# Nanobody variants against a Kytococcus PKD domain-containing protein

The target was a PKD domain-containing protein from Kytococcus, possibly a single domain of it.

Target sequence: MCTEAEIKCDTAPGDGPWMVIARRELLTEDDSVQSTWEEIGSTCFPEAIPGRSGQVADARIAKAFTVTKFALPVPATDPPRADPLVNKPVYFTTDFAEAGYESGEIRTIPPGQMLGRDLKIVPELKNITYDYGDGTTHGPTTNTGAPYPDGTITHTYETTDPVQPRITATYTGRYSLDGGPWRPLGIDVEVTGNPITLTPTEYTTELVQPPT

The site centred on a helical stretch that mixes basic and small nonpolar side chains, flanked by loops and a strand. The binder was a nanobody (VHH).

Starting sequence: QVQLQESGGGLVQPGSSLRLSCAASGFTFSDYHMHWVRQAPGKGPEWVSIISSDNDAKNYATSVKGRFSISRDNPSKTLYLQMNSLRPEDSAVYYCARDVSPDGELGWPGDDIDYRGQGTQVTVSS

Predicted starting complex, target first:
């Protein structure tokens, strides 16, 4: 048996565009006997209908990836203090929030959301960009940083103005449809994490009289 | 009531740029993913682009990737489509559309778009 889907589009005054997705079952091997058409949903995007061209599947798969909540990048610093010294290098590293899909973590899309198709997606971190919060940036890079002394992602703040550094991650990924081979998505999604706040501080010294 | 009103279309030559706008009202704009969809004469609707409700994710149809850029300004409740390097095959009525999918979810096919605007015509002709 086969299920055929037929796009019907009806535009009512004051409503957005939509099309009715219908199916029927072919009840004999030669398809000579068929069930009645059953409405299973509606869409304004014919590319979402099973059995259409690859464009149909690609658009729905692209949406699934685009709306996924990926793990957000979070800056971490060495020294790990909110008041770094002016004119001294701050070493940046990239952490990822525990919430959200991480690089390598498979997301399975409920079949009802994919017209009965079994879609799995897996994000892959492509690159990151550091925004130091003072008008300067570094990236795109694959370097997630390291603390002193091995780290190479460093930034020196020259004033005491508060800054809010943040990191943007670019995710790409792969998908598997109906248990098939993993294929590249061919799309990128950028996500920007929450900033941290740093207030650079000037170093001061005072001479202290020795106790008597 | 939900209202979406597109503007910025026109007649341009190949290679030109246009910026489309979509003014939204009657709903909490920042809660919804938004799409651009286009329809050329004699053809079915074609998905162009999506932007997530929190403006941290964007995607495009293969036919426009690298040439079009979607953006939104949630305080002013406005969706944008910057179209560069326009080609004759980009000629269509362009619609903005509201996506009711729950945050972080794909949504049910056919129930994810509940409103579109009346559209703005883009014509690319030499």
């Amino acid at each position: 048996m086969c299920t055929e889907a037929e796009i019907k589009c009806d535009t009512a005054p004051g409503d957005g565009p939509w099309m009715v997705i219908a199916r029927r079952e072919l009840l004999t091997e030669d398809d000579s006997v068929q069930s009645t058409w059953e409405e299973i949903g509606s869409t304004c995007f014919p590319e979402a209908i099973p059995g259409r061209s690859g464009q149909v599947a690609d658009a729905r798969i692209a949406k699934a990836f685009t709306v996924t909540k990926f793990a957000l990048p979070v800056p971490a610093t060495d020294p790990p203090r909110a008041d770094p010294l002016v004119n001294k290098p701050v070493y940046f590293t990239t952490d990822f929030a525990e919430a959200g899909y991480e690089s390598g973590e498979i997301r399975t899309i409920p079949p009802g959301q994919m017209l009965g198709r079994d879609l799995k997606i897996v994000p892959e971190l492509k690159n990151i960009t550091y925004d130091y919060g003072d008008g300067t940036t570094h990236g795109p890079t694959t370097n997630t940083g390291a603390p002193y002394p091995d780290g190479t992602i460093t930034h020196t703040y020259e004033t005491t103005d508060p800054v809010q550094p943040r990191i943007t991650a670019t995710y790409t990924g792969r998908y598997s449809l109906d248990g098939g081979p993993w294929r590249p998505l061919g799309i990128d999604v950028e996500v920007t994490g929450n900033p941290i706040t740093l207030t650079p501080t000037e170093y001061t010294t005072e001479l202290v009289q020795p106790p008597t | 009531q939900v209202q979406l009103q597109e503007s910025g279309g026109g007649l341009v030559q190949p290679g030109s740029s246009l910026r489309l706008s979509c003014a939204a009202s009657g709903f909490t704009f920042s809660d919804y993913h938004m799409h651009w969809v286009r329809q050329a004469p004699g053809k079915g609707p074609e998905w162009v682009s999506i932007i997530s409700s929190d403006n941290d994710a964007k995607n495009y149809a293969t036919s426009v990737k690298g040439r079009f850029s979607i953006s939104r300004d949630n305080p002013s409740k406005t969706l944008y489509l910057q179209m560069n390097s326009l080609r004759p095959e980009d000629s269509a009525v362009y619609y903005c559309a509201r996506d009711v999918s729950p945050d972080g979810e794909l949504g049910w096919p056919g129930d994810d778009i509940d409103y579109r605007g009346q559209g703005t015509q883009v014509t690319v002709s030499s």

Numbering is sequential along each chain, not an antibody scheme. In the starting model, acidic residues of the binder's CDR2 and CDR3 loops paired with target Arg60, Lys63, Lys69 and Arg107, while binder Leu106 lay against the helix.

All structures and binding effects described here were computed, not measured. Each round was compared with the template, the best design up to that point.

## Round 1: D56H

D56H, in CDR2, was predicted to improve binding. The aspartate had only grazed target Glu190 and Val191. Histidine rested against target Leu72 and hydrogen-bonded to the backbone of target Thr192 through both its main chain and its ring. It probably helped by fastening CDR2 to the strand and removing a negative charge near a glutamate.

The binder shifted, giving up contacts with target Ile187 and Arg107. This variant became the template.

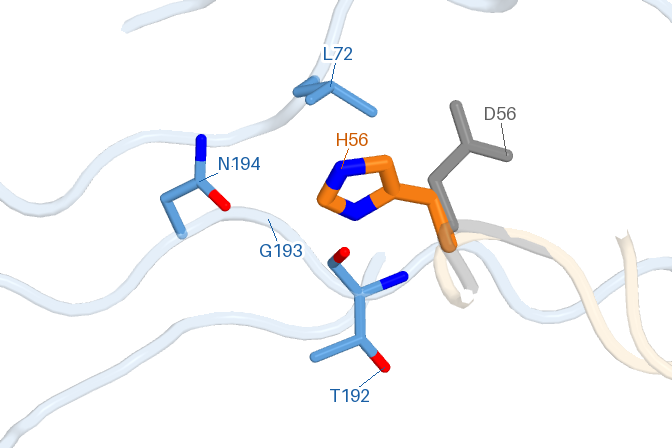
D56H near target Leu72 and Thr192, with the old binder laid onto the new pose (old side chain gray, new one orange, target residues blue). Dashes in these pictures mark polar contacts in a single prediction; the text counts only contacts that most of the models share.

## Round 2: A57F + G110F + D111Q

With A57F + G110F + D111Q, predicted binding was greatly reduced. All three original residues had touched the target only lightly. In CDR2, Phe57 pressed against target Lys69, Phe70, Leu72, Val189 and Val191. In CDR3, Phe110 met target Ala48, Ile49 and Pro50, while Gln111 found no lasting partner.

The binder moved, gaining further contacts but separating its His33 from target Val67. The bulky rings may have forced a poorer overall fit, although no single mutation could be blamed. The template was kept.

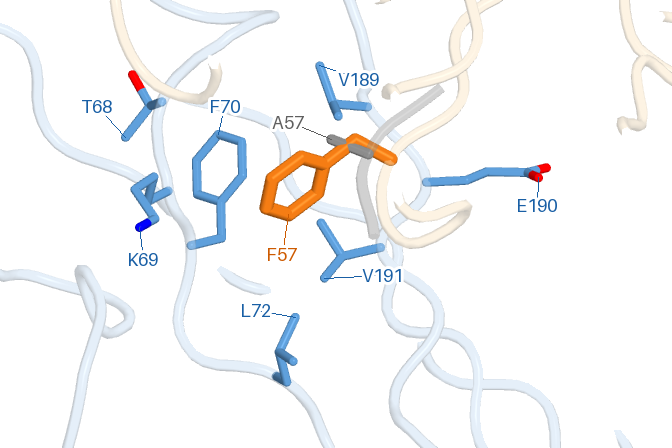
A57F among target Lys69, Phe70, Leu72, Val189 and Val191.

## Round 3: D54E

The CDR2 mutation D54E was predicted to impair binding and was dropped. Both aspartate and glutamate formed a salt bridge with target Lys69, and binder Gly104 even regained a backbone hydrogen bond to target Arg107. The contacts did not explain the loss. Possibly the longer, more flexible glutamate was costlier to hold in place.

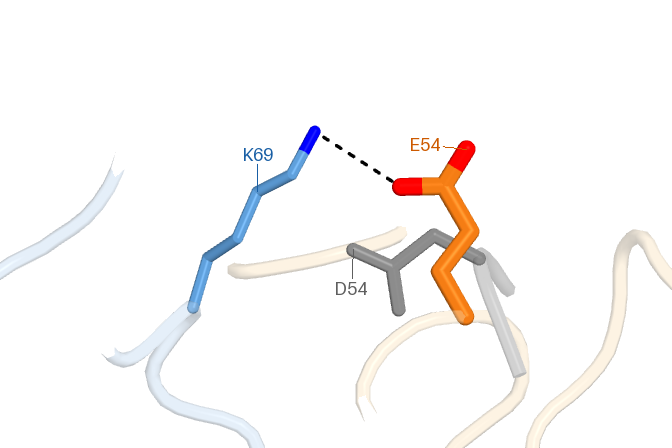
D54E beside target Lys69.

## Round 4: H56L

H56L was predicted to diminish binding. Leucine only brushed target Leu72 and the neighbouring strand, and the histidine's hydrogen bonds to target Thr192 disappeared. The binder resettled and recovered contacts with target Ile187, Arg107 and Lys63, without making up the difference. A purely hydrophobic side chain seemed ill suited to a spot facing polar backbone atoms, and the template retained His56.

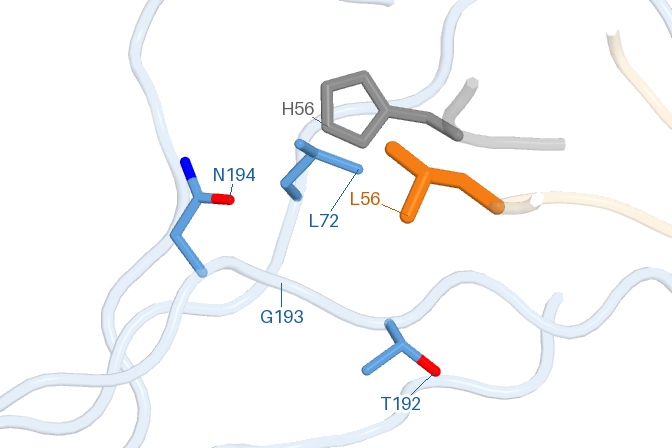
H56L next to target Leu72 and Thr192.

## Round 5: H33Q + P109A + I113N

Predicted binding was reduced by H33Q + P109A + I113N. In CDR1, Gln33 leaned on target Val67 as histidine had. In CDR3, Ala109 kept the proline's contact with target Leu115 but lost that with target Gln113, and binder position 113 had no stable contact before or after.

The pose changed, perhaps because the loop loosened without proline's ring, but the three effects could not be separated. None of the mutations was carried forward.

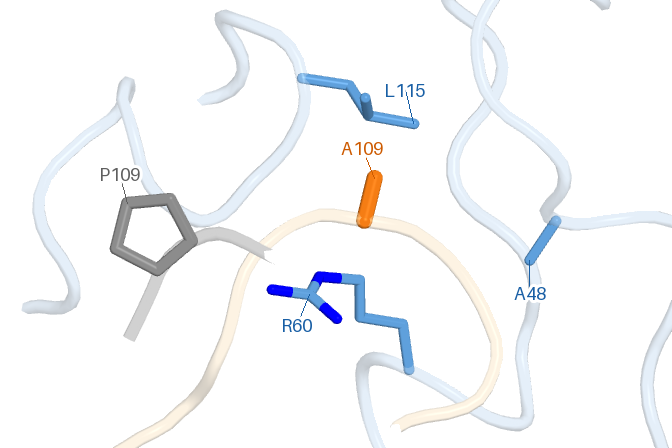
P109A near target Ala48, Arg60 and Leu115, with the old binder laid onto the new pose.

## Round 6: H56N + L106F + P109F

H56N + L106F + P109F was predicted to impair binding severely. In the template, His56 held the target strand, Leu106 sat on target Ala64 and Val67, and Pro109 met target Gln113 and Leu115. The variant could not be placed reliably, so its contacts were unknown. Two phenylalanines in CDR3 may have been too large for the available space. The template stood.

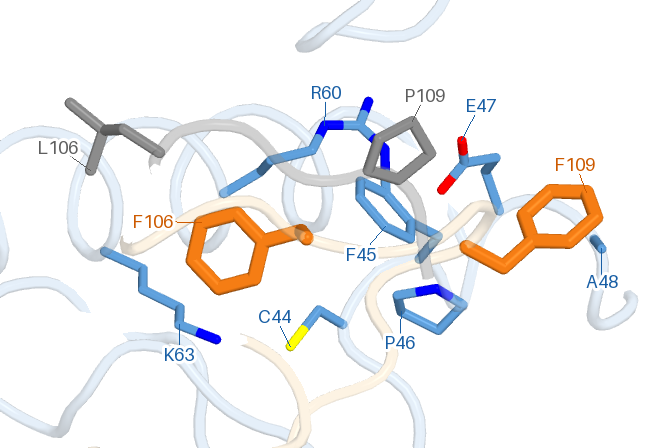
P109F and L106F near target Phe45, Arg60 and Lys63, with the variant laid onto the earlier design's pose.

## Round 7: H56N

On its own, H56N was predicted to diminish binding, so it was set aside. Asparagine preserved the packing against target Leu72 and the main-chain pairing with target Thr192, but lacked histidine's side-chain hydrogen bond to that residue's backbone. The binder also shifted, bringing its Gly104 back to target Arg107.

Aspartate and leucine had lacked the same side-chain bond, which suggested that it contributed to histidine's advantage. The milder loss than in round 6 implied that one or both phenylalanines had done additional harm there.

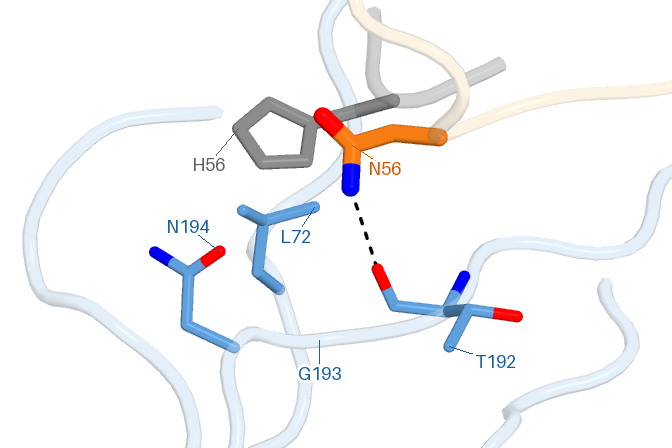
H56N facing target Leu72 and Thr192.

## Round 8: H56T + G107D + W108Y

Predicted binding was sharply reduced with H56T + G107D + W108Y, and the template stayed as it was. Besides replacing the histidine at the strand, the mutations altered two CDR3 residues that had skimmed target Gln113. No trustworthy model of the complex emerged. Threonine may have been too short to substitute for histidine, and the loop may have needed glycine's backbone freedom, but neither idea was tested separately.

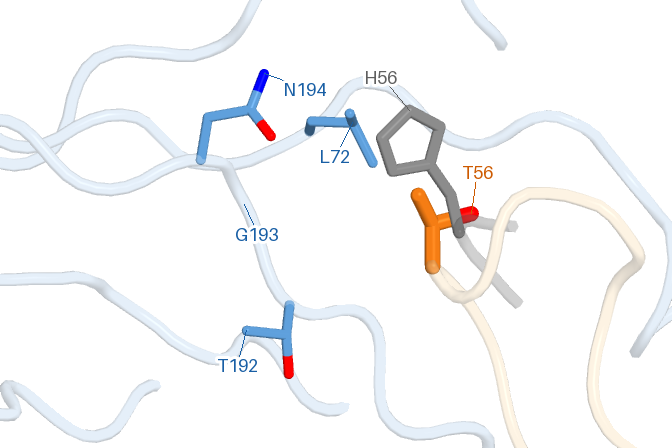
H56T with target Leu72, Thr192, Gly193 and Asn194.

## Round 9: D54N + H56N + G107F

D54N + H56N + G107F was predicted to diminish binding greatly and was not adopted. It removed the charge that had paired with target Lys69, replaced the histidine bonded to target Thr192, and put a large ring where glycine had grazed target Gln113. The resulting pose was too uncertain to interpret. Since H56N alone had cost less, D54N, G107F or both probably added to the loss.

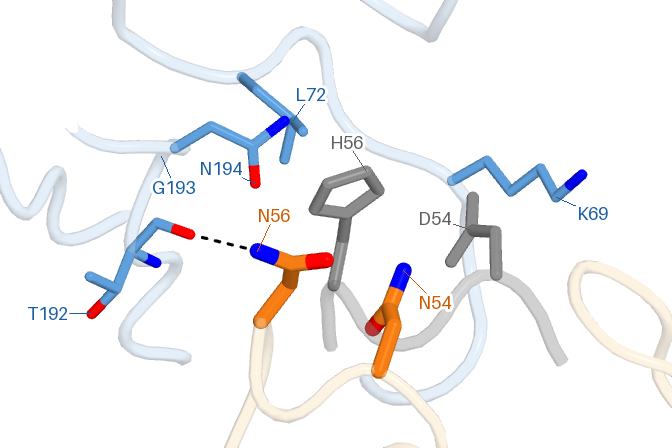
H56N and D54N near target Lys69, Leu72 and Thr192.

## Round 10: K58R

K58R, in CDR2, was predicted to boost binding. Lysine had paired with target Glu190 backbone to backbone. Arginine kept that link and added a hydrogen bond to target Thr192, plausibly because its guanidinium group reaches farther and offers more donors at the same charge.

As the pose adjusted, binder Asp103 lost its salt bridge to target Lys69. K58R joined D56H in the template.

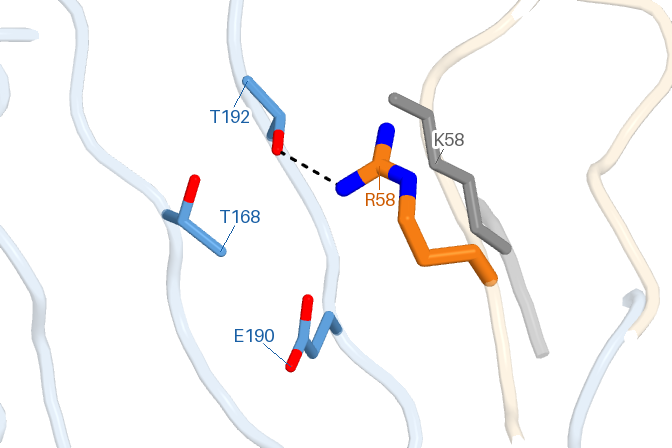
K58R alongside target Thr168, Glu190 and Thr192.

## Round 11: I50Q + P109D + D112Y

With I50Q + P109D + D112Y, predicted binding was improved. In CDR3, Tyr112 exchanged the aspartate's salt bridge to target Lys63 for packing against target Ile21 and Ser42. Asp109 made no lasting contact, whereas proline had rested on target Arg60 and Leu115. In CDR2, Gln50 retained only a trace of isoleucine's contact with target Thr66.

The binder moved, losing the packing of its His33 on target Val67 and the hydrogen bonds from its Arg58 and Asn59 to target Thr192 and Thr66, respectively. With so much lost, the contacts gave no clear explanation for the gain. All three mutations entered the template together.

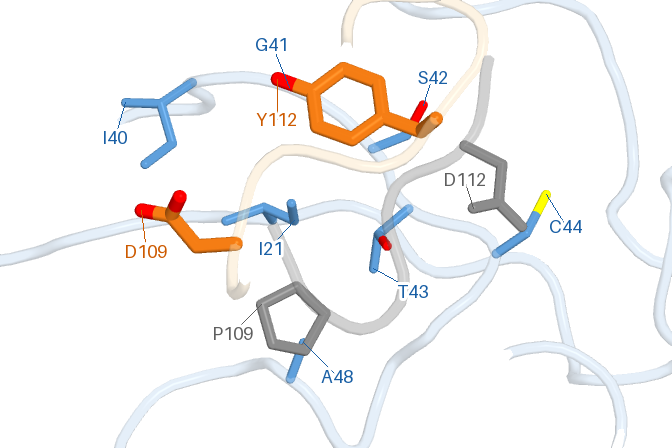
D112Y and P109D near target Ile21, Ser42 and Ala48.

## Round 12: D111E + D114T + Y115F

The CDR3 combination D111E + D114T + Y115F left predicted binding essentially unchanged. Asp111 had lain against target Phe45, while Glu111, in a shifted pose, packed against target Arg60 and formed a salt bridge with it. Thr114 gained a contact with target Gly41, and binder position 115 remained unengaged. The new interactions may simply have balanced what was given up, and the template was retained.

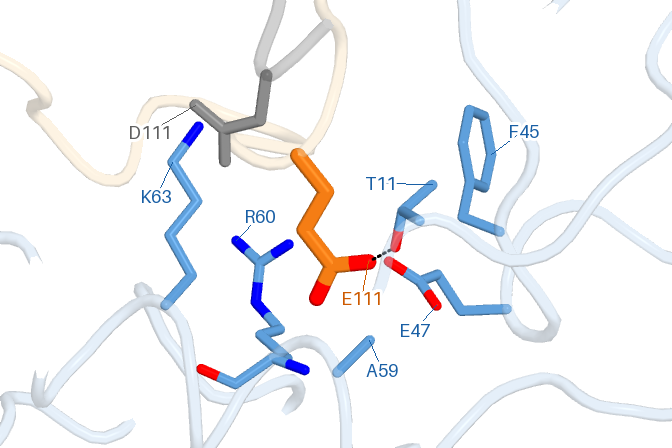
D111E with target Phe45, Arg60 and Lys63.

## Round 13: H56G + A57V + Y115T

H56G + A57V + Y115T was predicted to impair binding drastically. In the template, His56 gripped target Leu72 and Thr192, Ala57 lightly touched the same target strand, and Tyr115 had no regular partner. The variant had no dependable pose and was discarded. Removing the histidine ring and placing a branched side chain next door may have disrupted the pairing of CDR2 with the strand, though the individual effects were unresolved.

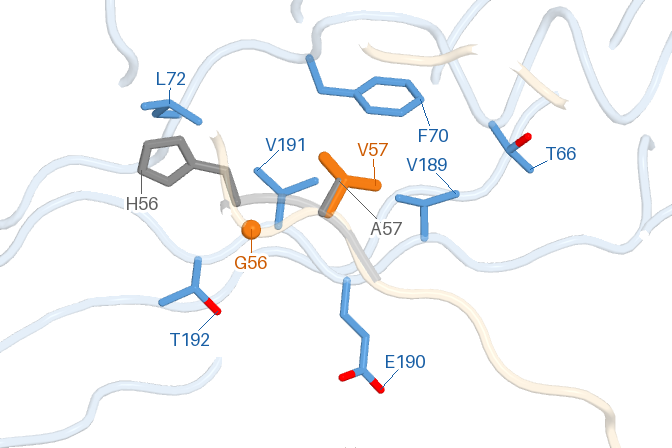
H56G and A57V near target Leu72, Val191 and Thr192, with the variant laid onto the earlier design's pose.

## Round 14: Y115R

Predicted binding was about the same with Y115R. Where tyrosine had made no persistent contact, arginine formed a salt bridge with target Glu39. The binder repositioned so that its framework residues Pro45 and Trp47 reached target Val20, Asp15 and Gly16, but its Asp54 parted from target Lys69. One salt bridge had apparently been traded for another, and the mutation was not kept.

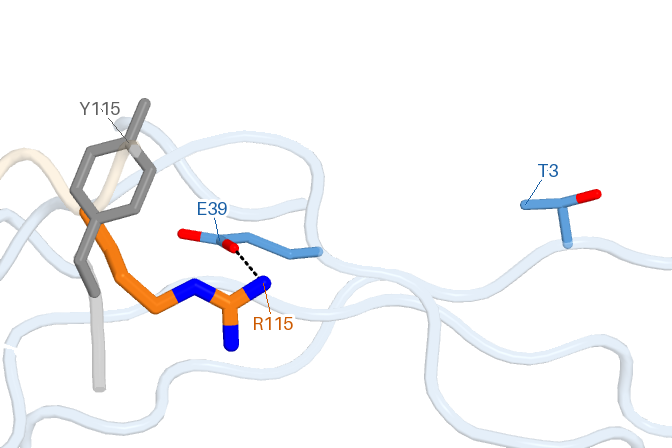
Y115R near target Thr3 and Glu39.

## Round 15: S101A

S101A, in CDR3, had no appreciable effect on predicted binding. Serine had only a glancing contact with target Lys63, and alanine had no steady one. Although the pose shifted, the hydroxyl appeared to contribute little in this template, which stayed in place.

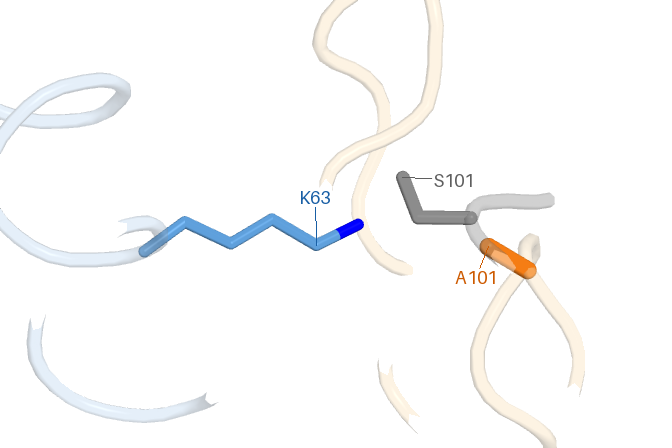
S101A beside target Lys63.

## Round 16: Y112D

Y112D, which restored the starting residue, left predicted binding practically unchanged. The binder shifted, giving up the tyrosine's packing on target Ile21 and Ser42 and regaining the salt bridge to target Lys63. The two arrangements seemed about equally useful, so the gain in round 11 probably owed more to I50Q, P109D or both. The template kept Tyr112.

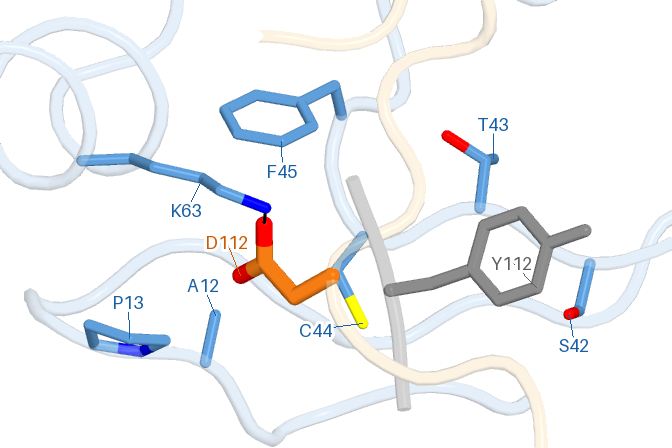
Y112D with target Ser42, Phe45 and Lys63.

## The best design

The best design carried I50Q + D56H + K58R + P109D + D112Y. Its predicted binding was greatly improved over the start, and its interface was modelled with confidence.

Final sequence: QVQLQESGGGLVQPGSSLRLSCAASGFTFSDYHMHWVRQAPGKGPEWVSQISSDNHARNYATSVKGRFSISRDNPSKTLYLQMNSLRPEDSAVYYCARDVSPDGELGWDGDYIDYRGQGTQVTVSS

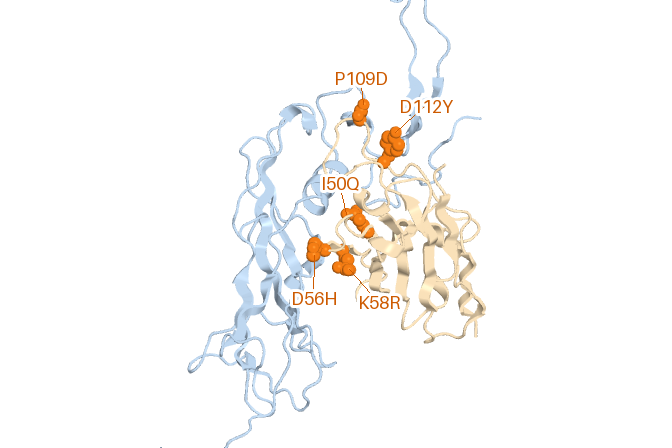
The whole final complex, with the target pale blue, the binder pale orange and side chains that differ from the start as orange spheres.

## What the target wants from a binder

The predictions most clearly favored a CDR2 paired with the target strand from Glu190 to Thr192. At binder position 56, histidine combined packing on target Leu72 with a side-chain hydrogen bond to the strand, and outranked aspartate, leucine and asparagine. Arginine was preferred to lysine at 58, and aspartate to glutamate at 54, opposite target Lys69.

In the final model, CDR3 held the helix through an acid, Asp99, at target Lys63, a hydrophobic Leu106, and the backbone of Gly107 at target Arg60. Glutamine at binder position 50 and aspartate at 109 were favored as part of a combination. Position 112 accepted either an aromatic or an acidic side chain, and 101 and 115 tolerated the single mutations tried.

The predictions argued against replacing binder His56, and against combinations that put phenylalanine at 57, 106, 107, 109 or 110 or otherwise replaced Gly107, although only position 56 was tested alone among these. Extra contacts did not in themselves improve predicted binding, as they often came with a shifted pose and losses elsewhere.